# Mutating a minibinder against cyclin-dependent kinase inhibitor 3

The target, from cyclin-dependent kinase inhibitor 3 isoform X2 of Crotalus tigris: MSLTHQMRSPWGKNRHLFKYPGCRFKNIKRNLQKDIDELKSHGVLDVFVLCTKRELIKYRVPHLVETYQNYGITVHHHPISDGSTPDIARCCVILNELRNCLENKRKITIHCYGGLGRSCLMEACLLLQISDTVTPQQAIDCVRELRGSGAIQTLKQYNFLYDFPETLATYLATESKQPRSVSR

The starting 65-residue binder: MTILEKFEELFEEAAKQIKNAPKKDRKKILKKYEKKFIKITKGADKEQRKYMEKRVEILEKLAKE

The site is a largely helical surface near the target's C-terminus. From binder helix 2, Glu34, Ile38 and Thr41 meet a patch of target Thr154, Leu155 and Tyr158. From helix 3, Lys46, Arg49 and Glu53 meet a polar stretch of target Lys156, Asn159, Asp163 and Glu166.

All structures and changes in binding here are computed, not measured. Every mutation is in the binder, and residues numbered above 65 belong to the target. Each mutant is built on, and compared with, the best design so far, called the reference.

## Isoleucine 38 to methionine, arginine 49 to glutamate

With these mutations, predicted binding worsens sharply, and no reliable pose emerges. Ile38 ordinarily packs against Thr154, Leu155 and Tyr158, while Arg49 forms a salt bridge with Asp163. Glutamate would face that aspartate with a like charge, a plausible cost, though the more flexible methionine could also contribute.

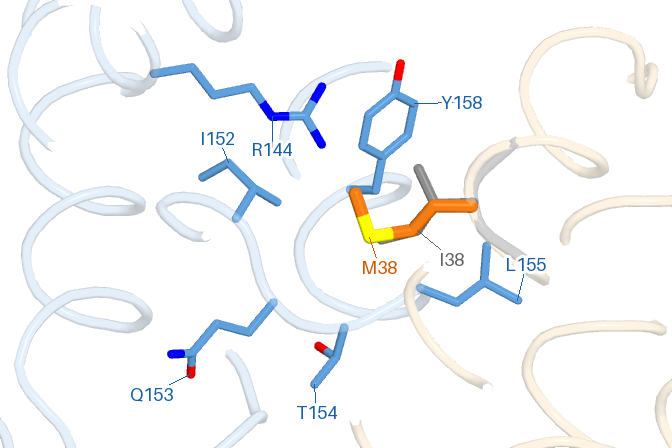
Isoleucine 38 to methionine, overlaid on the reference pose near Thr154, Leu155 and Tyr158, with the old side chain gray, the new orange and target residues blue. The close-ups each come from a single predicted structure, whose polar contacts are dashed; the text counts only contacts that most of the models share.

## Isoleucine 38 to valine, glutamate 57 to arginine

Let's talk about this pair, which is predicted to hurt binding. Valine keeps isoleucine's partners but, one carbon smaller, may fill the space less well. Arg57, on helix 3, loses glutamate's faint contact with Lys156 and puts positive charge in its vicinity.

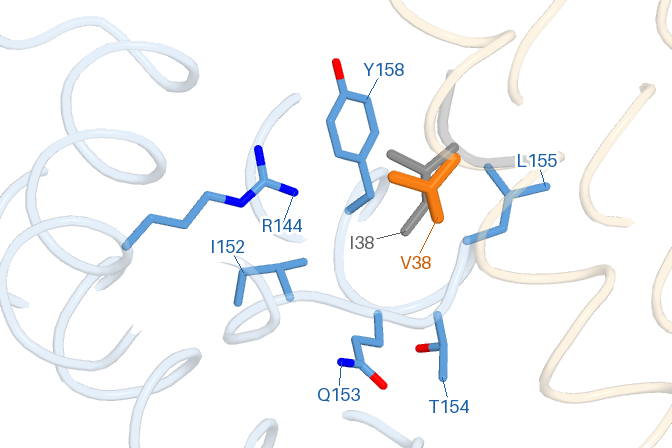
Isoleucine 38 to valine, beside Thr154, Leu155 and Tyr158.

## Phenylalanine 37 to leucine, valine 56 to leucine

Taken as a whole, this mutant is expected to bind less tightly than the reference. Both original residues graze Leu155; neither leucine holds that contact, and the binder docks differently. These peripheral side chains may help position helices 2 and 3.

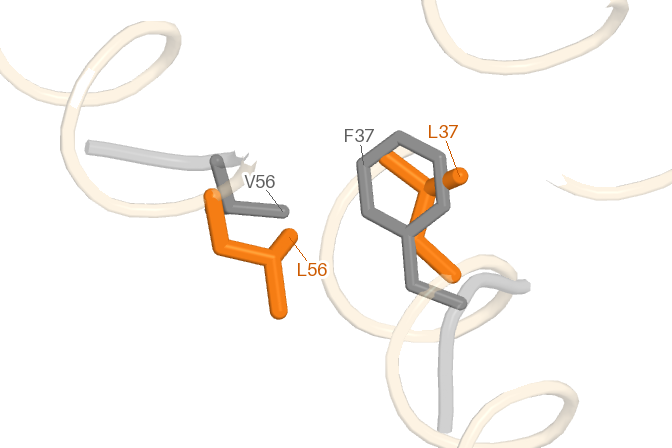
Phenylalanine 37 and valine 56 to leucine, with the old binder overlaid on the new pose and no target residue near enough to draw.

## Isoleucine 38 to lysine, lysine 42 to isoleucine

What this exchange produces is far weaker predicted binding, with no dependable pose. Removing Lys42 from beside the positive Arg144 might offer relief, but lysine at 38 brings charge into a largely nonpolar contact, where shedding water is costly.

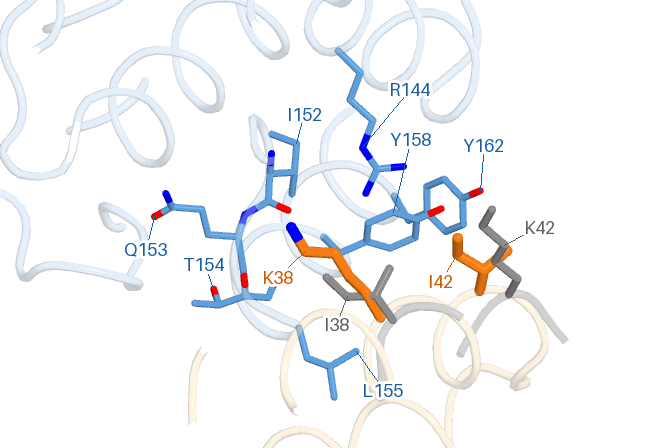
Isoleucine 38 to lysine and lysine 42 to isoleucine, overlaid on the reference pose near Arg144, Leu155 and Tyr158.

## Glutamate 34 to tryptophan, isoleucine 38 to valine, lysine 46 to glutamate

Here, computed binding worsens greatly. The pose shifts: Trp34 spreads across Gln153 to Tyr158 but gives up glutamate's hydrogen bond to the Leu155 backbone, and Val38 moves toward Tyr162. Reversing the charge at 46 removes the salt bridge with Glu166. The new packing apparently cannot repay these losses.

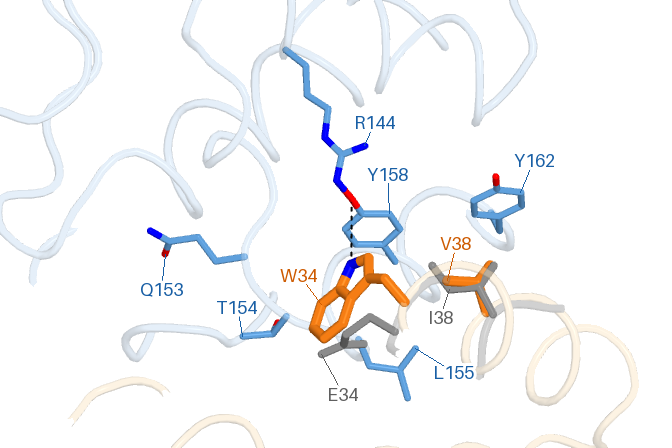
Glutamate 34 to tryptophan and isoleucine 38 to valine near Leu155, Tyr158 and Tyr162, with the old binder overlaid on the new pose.

## Lysine 42 to methionine, methionine 52 to leucine, valine 56 to methionine

Consider this trio, which leaves predicted binding about the same. Met42 removes the like charge near Arg144 but only brushes Gln137 and Tyr158, and Thr41 stops packing on Tyr158. On helix 3, positions 52 and 56 still skim Leu155, suggesting some tolerance for nonpolar substitutes.

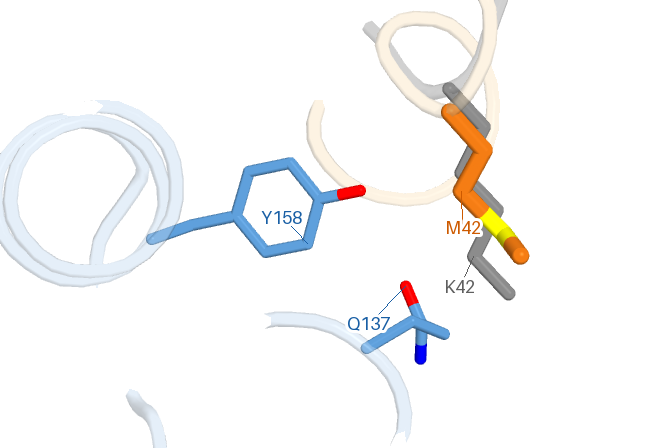
Lysine 42 to methionine, beside Gln137 and Tyr158.

## Lysine 27 to glutamate, glutamate 34 to serine

This mutant may well bind less tightly, according to the prediction. Serine seems too short to keep glutamate's hydrogen bond to the Leu155 backbone or its packing on Thr154. Position 27, on helix 2 and previously without a steady partner, now places negative charge near Asp82.

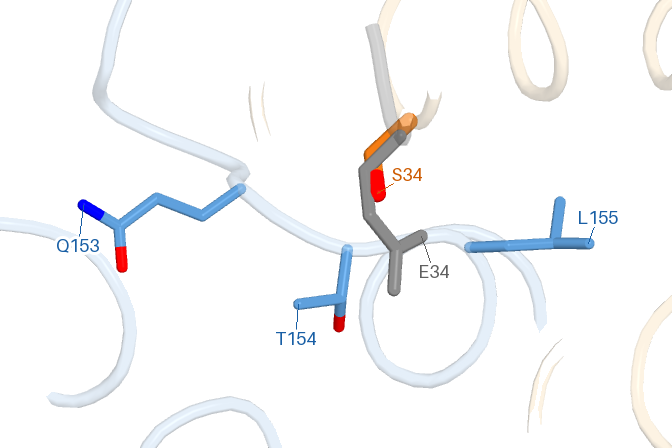
Glutamate 34 to serine, beside Gln153, Thr154 and Leu155.

## Glutamate 34 to glutamine, lysine 50 to glutamine

What these mutations produce is tighter predicted binding, and both enter the reference. Glutamine has glutamate's reach and keeps the Thr154 packing and Leu155 backbone hydrogen bond, perhaps more cheaply because no charge must shed water. Position 50 makes no steady contact before or after, and Lys42 no longer lies close to Arg144. Neither mutation can be credited alone.

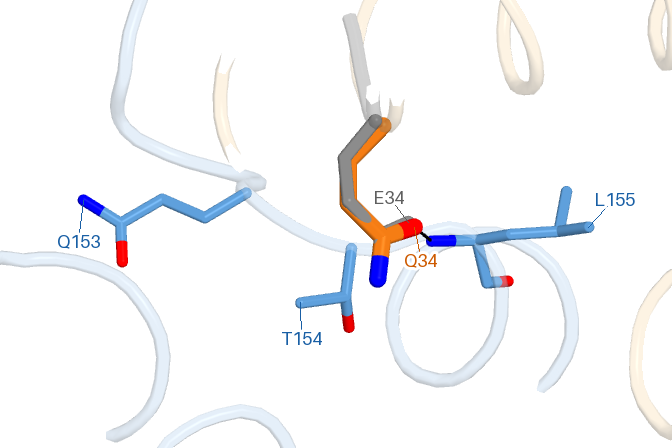
Glutamate 34 to glutamine, beside Gln153, Thr154 and Leu155.

## Tyrosine 33 to phenylalanine, lysine 42 to glutamine

With this pair, modelled binding holds. Neither aromatic ring at 33, on helix 2, engages the target steadily. Gln42 brushes Tyr158 as lysine does and lightly touches Arg144, so little changes at the interface.

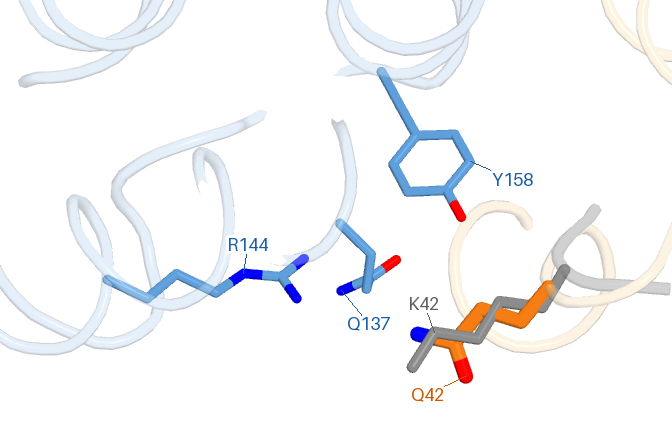
Lysine 42 to glutamine, beside Gln137, Arg144 and Tyr158.

## Phenylalanine 37 to isoleucine, isoleucine 38 to leucine, glutamate 53 to asparagine

Let's turn to this combination, which is expected to hurt binding. Ile37 still grazes Leu155, Leu38 adds Gln153 to its partners, and Arg49 gains packing on Tyr158 and Tyr162, while Thr41 leaves Leu155. The shorter Asn53 loses glutamate's packing on Lys156 and hydrogen bond to Asn159, which may outweigh the gains.

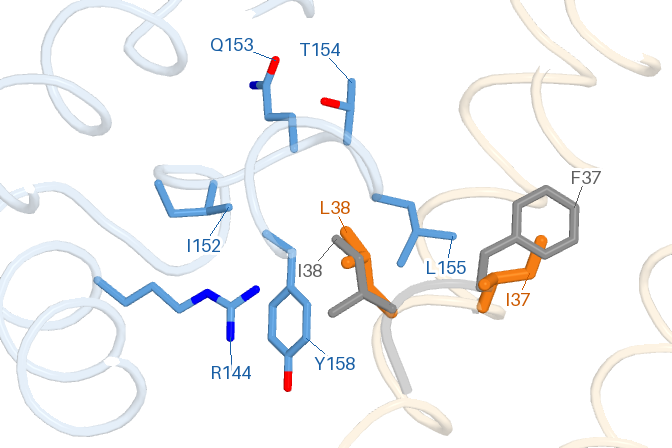
Isoleucine 38 to leucine and phenylalanine 37 to isoleucine, near Gln153, Thr154, Leu155 and Tyr158.

## Lysine 32 to arginine, lysine 42 to glutamine

This variant is predicted to bind about as tightly as the reference. Position 32, on helix 2, stays positive and without a steady partner. Gln42 again makes only glancing contacts, here with Gln137 and Tyr158, suggesting that lysine is dispensable there.

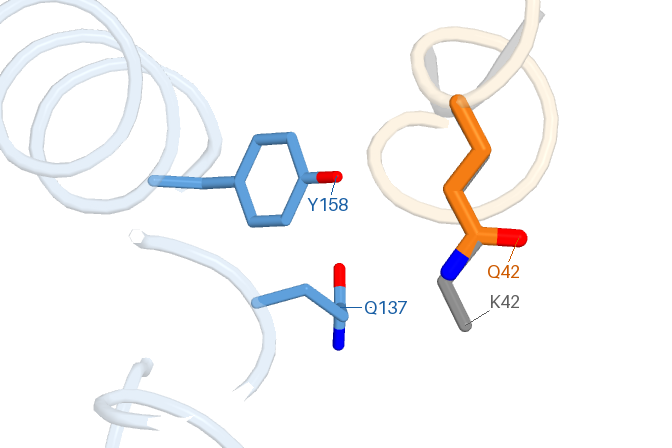
Lysine 42 to glutamine, beside Gln137 and Tyr158.

## Lysine 27 to arginine, arginine 49 to isoleucine, glutamate 57 to leucine

What this set produces is much weaker computed binding, without a trustworthy pose. Arg27 retains a positive charge near the target's Lys58, and Leu57 replaces a residue that barely reaches Lys156. The likeliest cost is at 49: isoleucine cannot form arginine's salt bridge with Asp163.

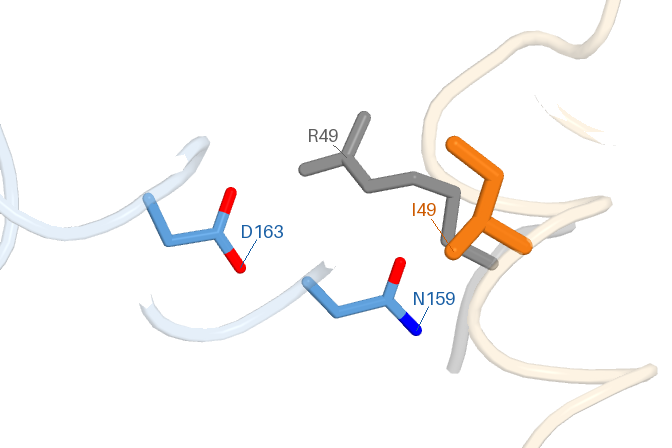
Arginine 49 to isoleucine, beside Asn159 and Asp163.

## Glutamine 34 to arginine, lysine 42 to arginine, glutamate 53 to arginine

With these arginines, predicted binding falls steeply and the pose is uncertain. They replace the hydrogen-bond partners of Leu155 and Asn159, along with a light contact to Tyr158. Bulkier, positive side chains probably suit a surface bearing Lys156 and Arg144 poorly.

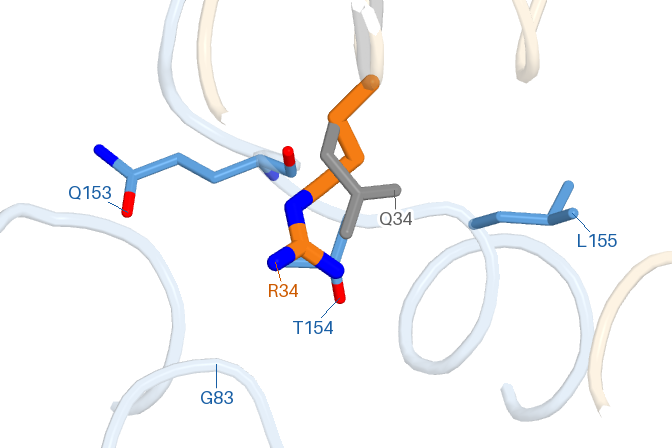
Glutamine 34 to arginine, overlaid on the reference pose near Gln153, Thr154 and Leu155.

## Isoleucine 38 to serine, lysine 46 to asparagine, glutamate 57 to aspartate

Consider these shorter side chains, which are predicted to hurt binding badly and yield no credible pose. Serine offers little of isoleucine's nonpolar surface, and asparagine cannot form lysine's salt bridge with Glu166. Shortening position 57, which only grazes Lys156, probably matters less.

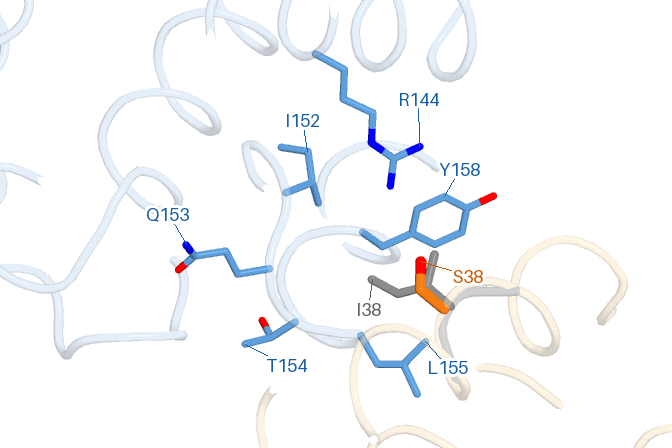
Isoleucine 38 to serine, overlaid on the reference pose near Thr154, Leu155 and Tyr158.

## Lysine 6 to glutamine, lysine 28 to glycine, threonine 41 to alanine

This mutant is expected to bind more tightly and becomes the reference. Positions 6 (helix 1) and 28 (helix 2) have no steady target contact in either form. Ala41 keeps threonine's packing on Tyr158 but loses Leu155, while Lys42 settles against Tyr158, again close to Arg144. Alanine's small size and preference for helices may help, but the contacts do not clearly explain the gain.

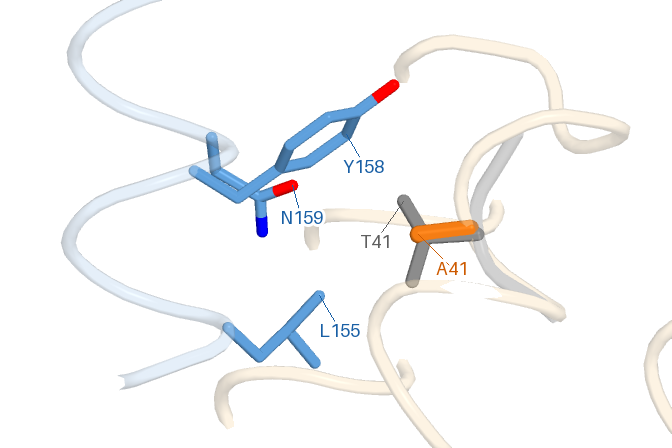
Threonine 41 to alanine, beside Leu155, Tyr158 and Asn159.

## The resulting design and what the target wants

The best design carries Gln6, Gly28, Gln34, Ala41 and Gln50. It is predicted to bind far better than the start, with a confidently modelled interface.

Its sequence: MTILEQFEELFEEAAKQIKNAPKKDRKGILKKYQKKFIKIAKGADKEQRQYMEKRVEILEKLAKE

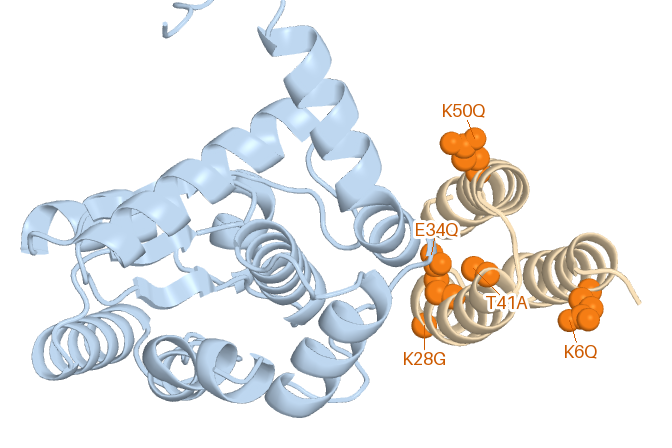
The final complex, with the target pale blue, the binder pale orange and side chains that differ from the start as orange spheres.

On binder helix 2, the predictions favor glutamine at 34 to reach the Leu155 backbone, isoleucine at 38 against Thr154, Leu155 and Tyr158, and a small residue at 41 beside Tyr158. Position 42 tolerates lysine, glutamine or methionine.

On helix 3, they favor complementary charges: Lys46 for Glu166, Arg49 for Asp163, and Glu53 beside Lys156, with the latter two binder residues also hydrogen bonding to Asn159. Nonpolar Met52 packs against Leu155.

The predictions argue against replacing Ile38, shortening or enlarging residue 34, and removing or reversing the charges at 46, 49 and 53. Because mutations always come in groups, each preference remains an inference.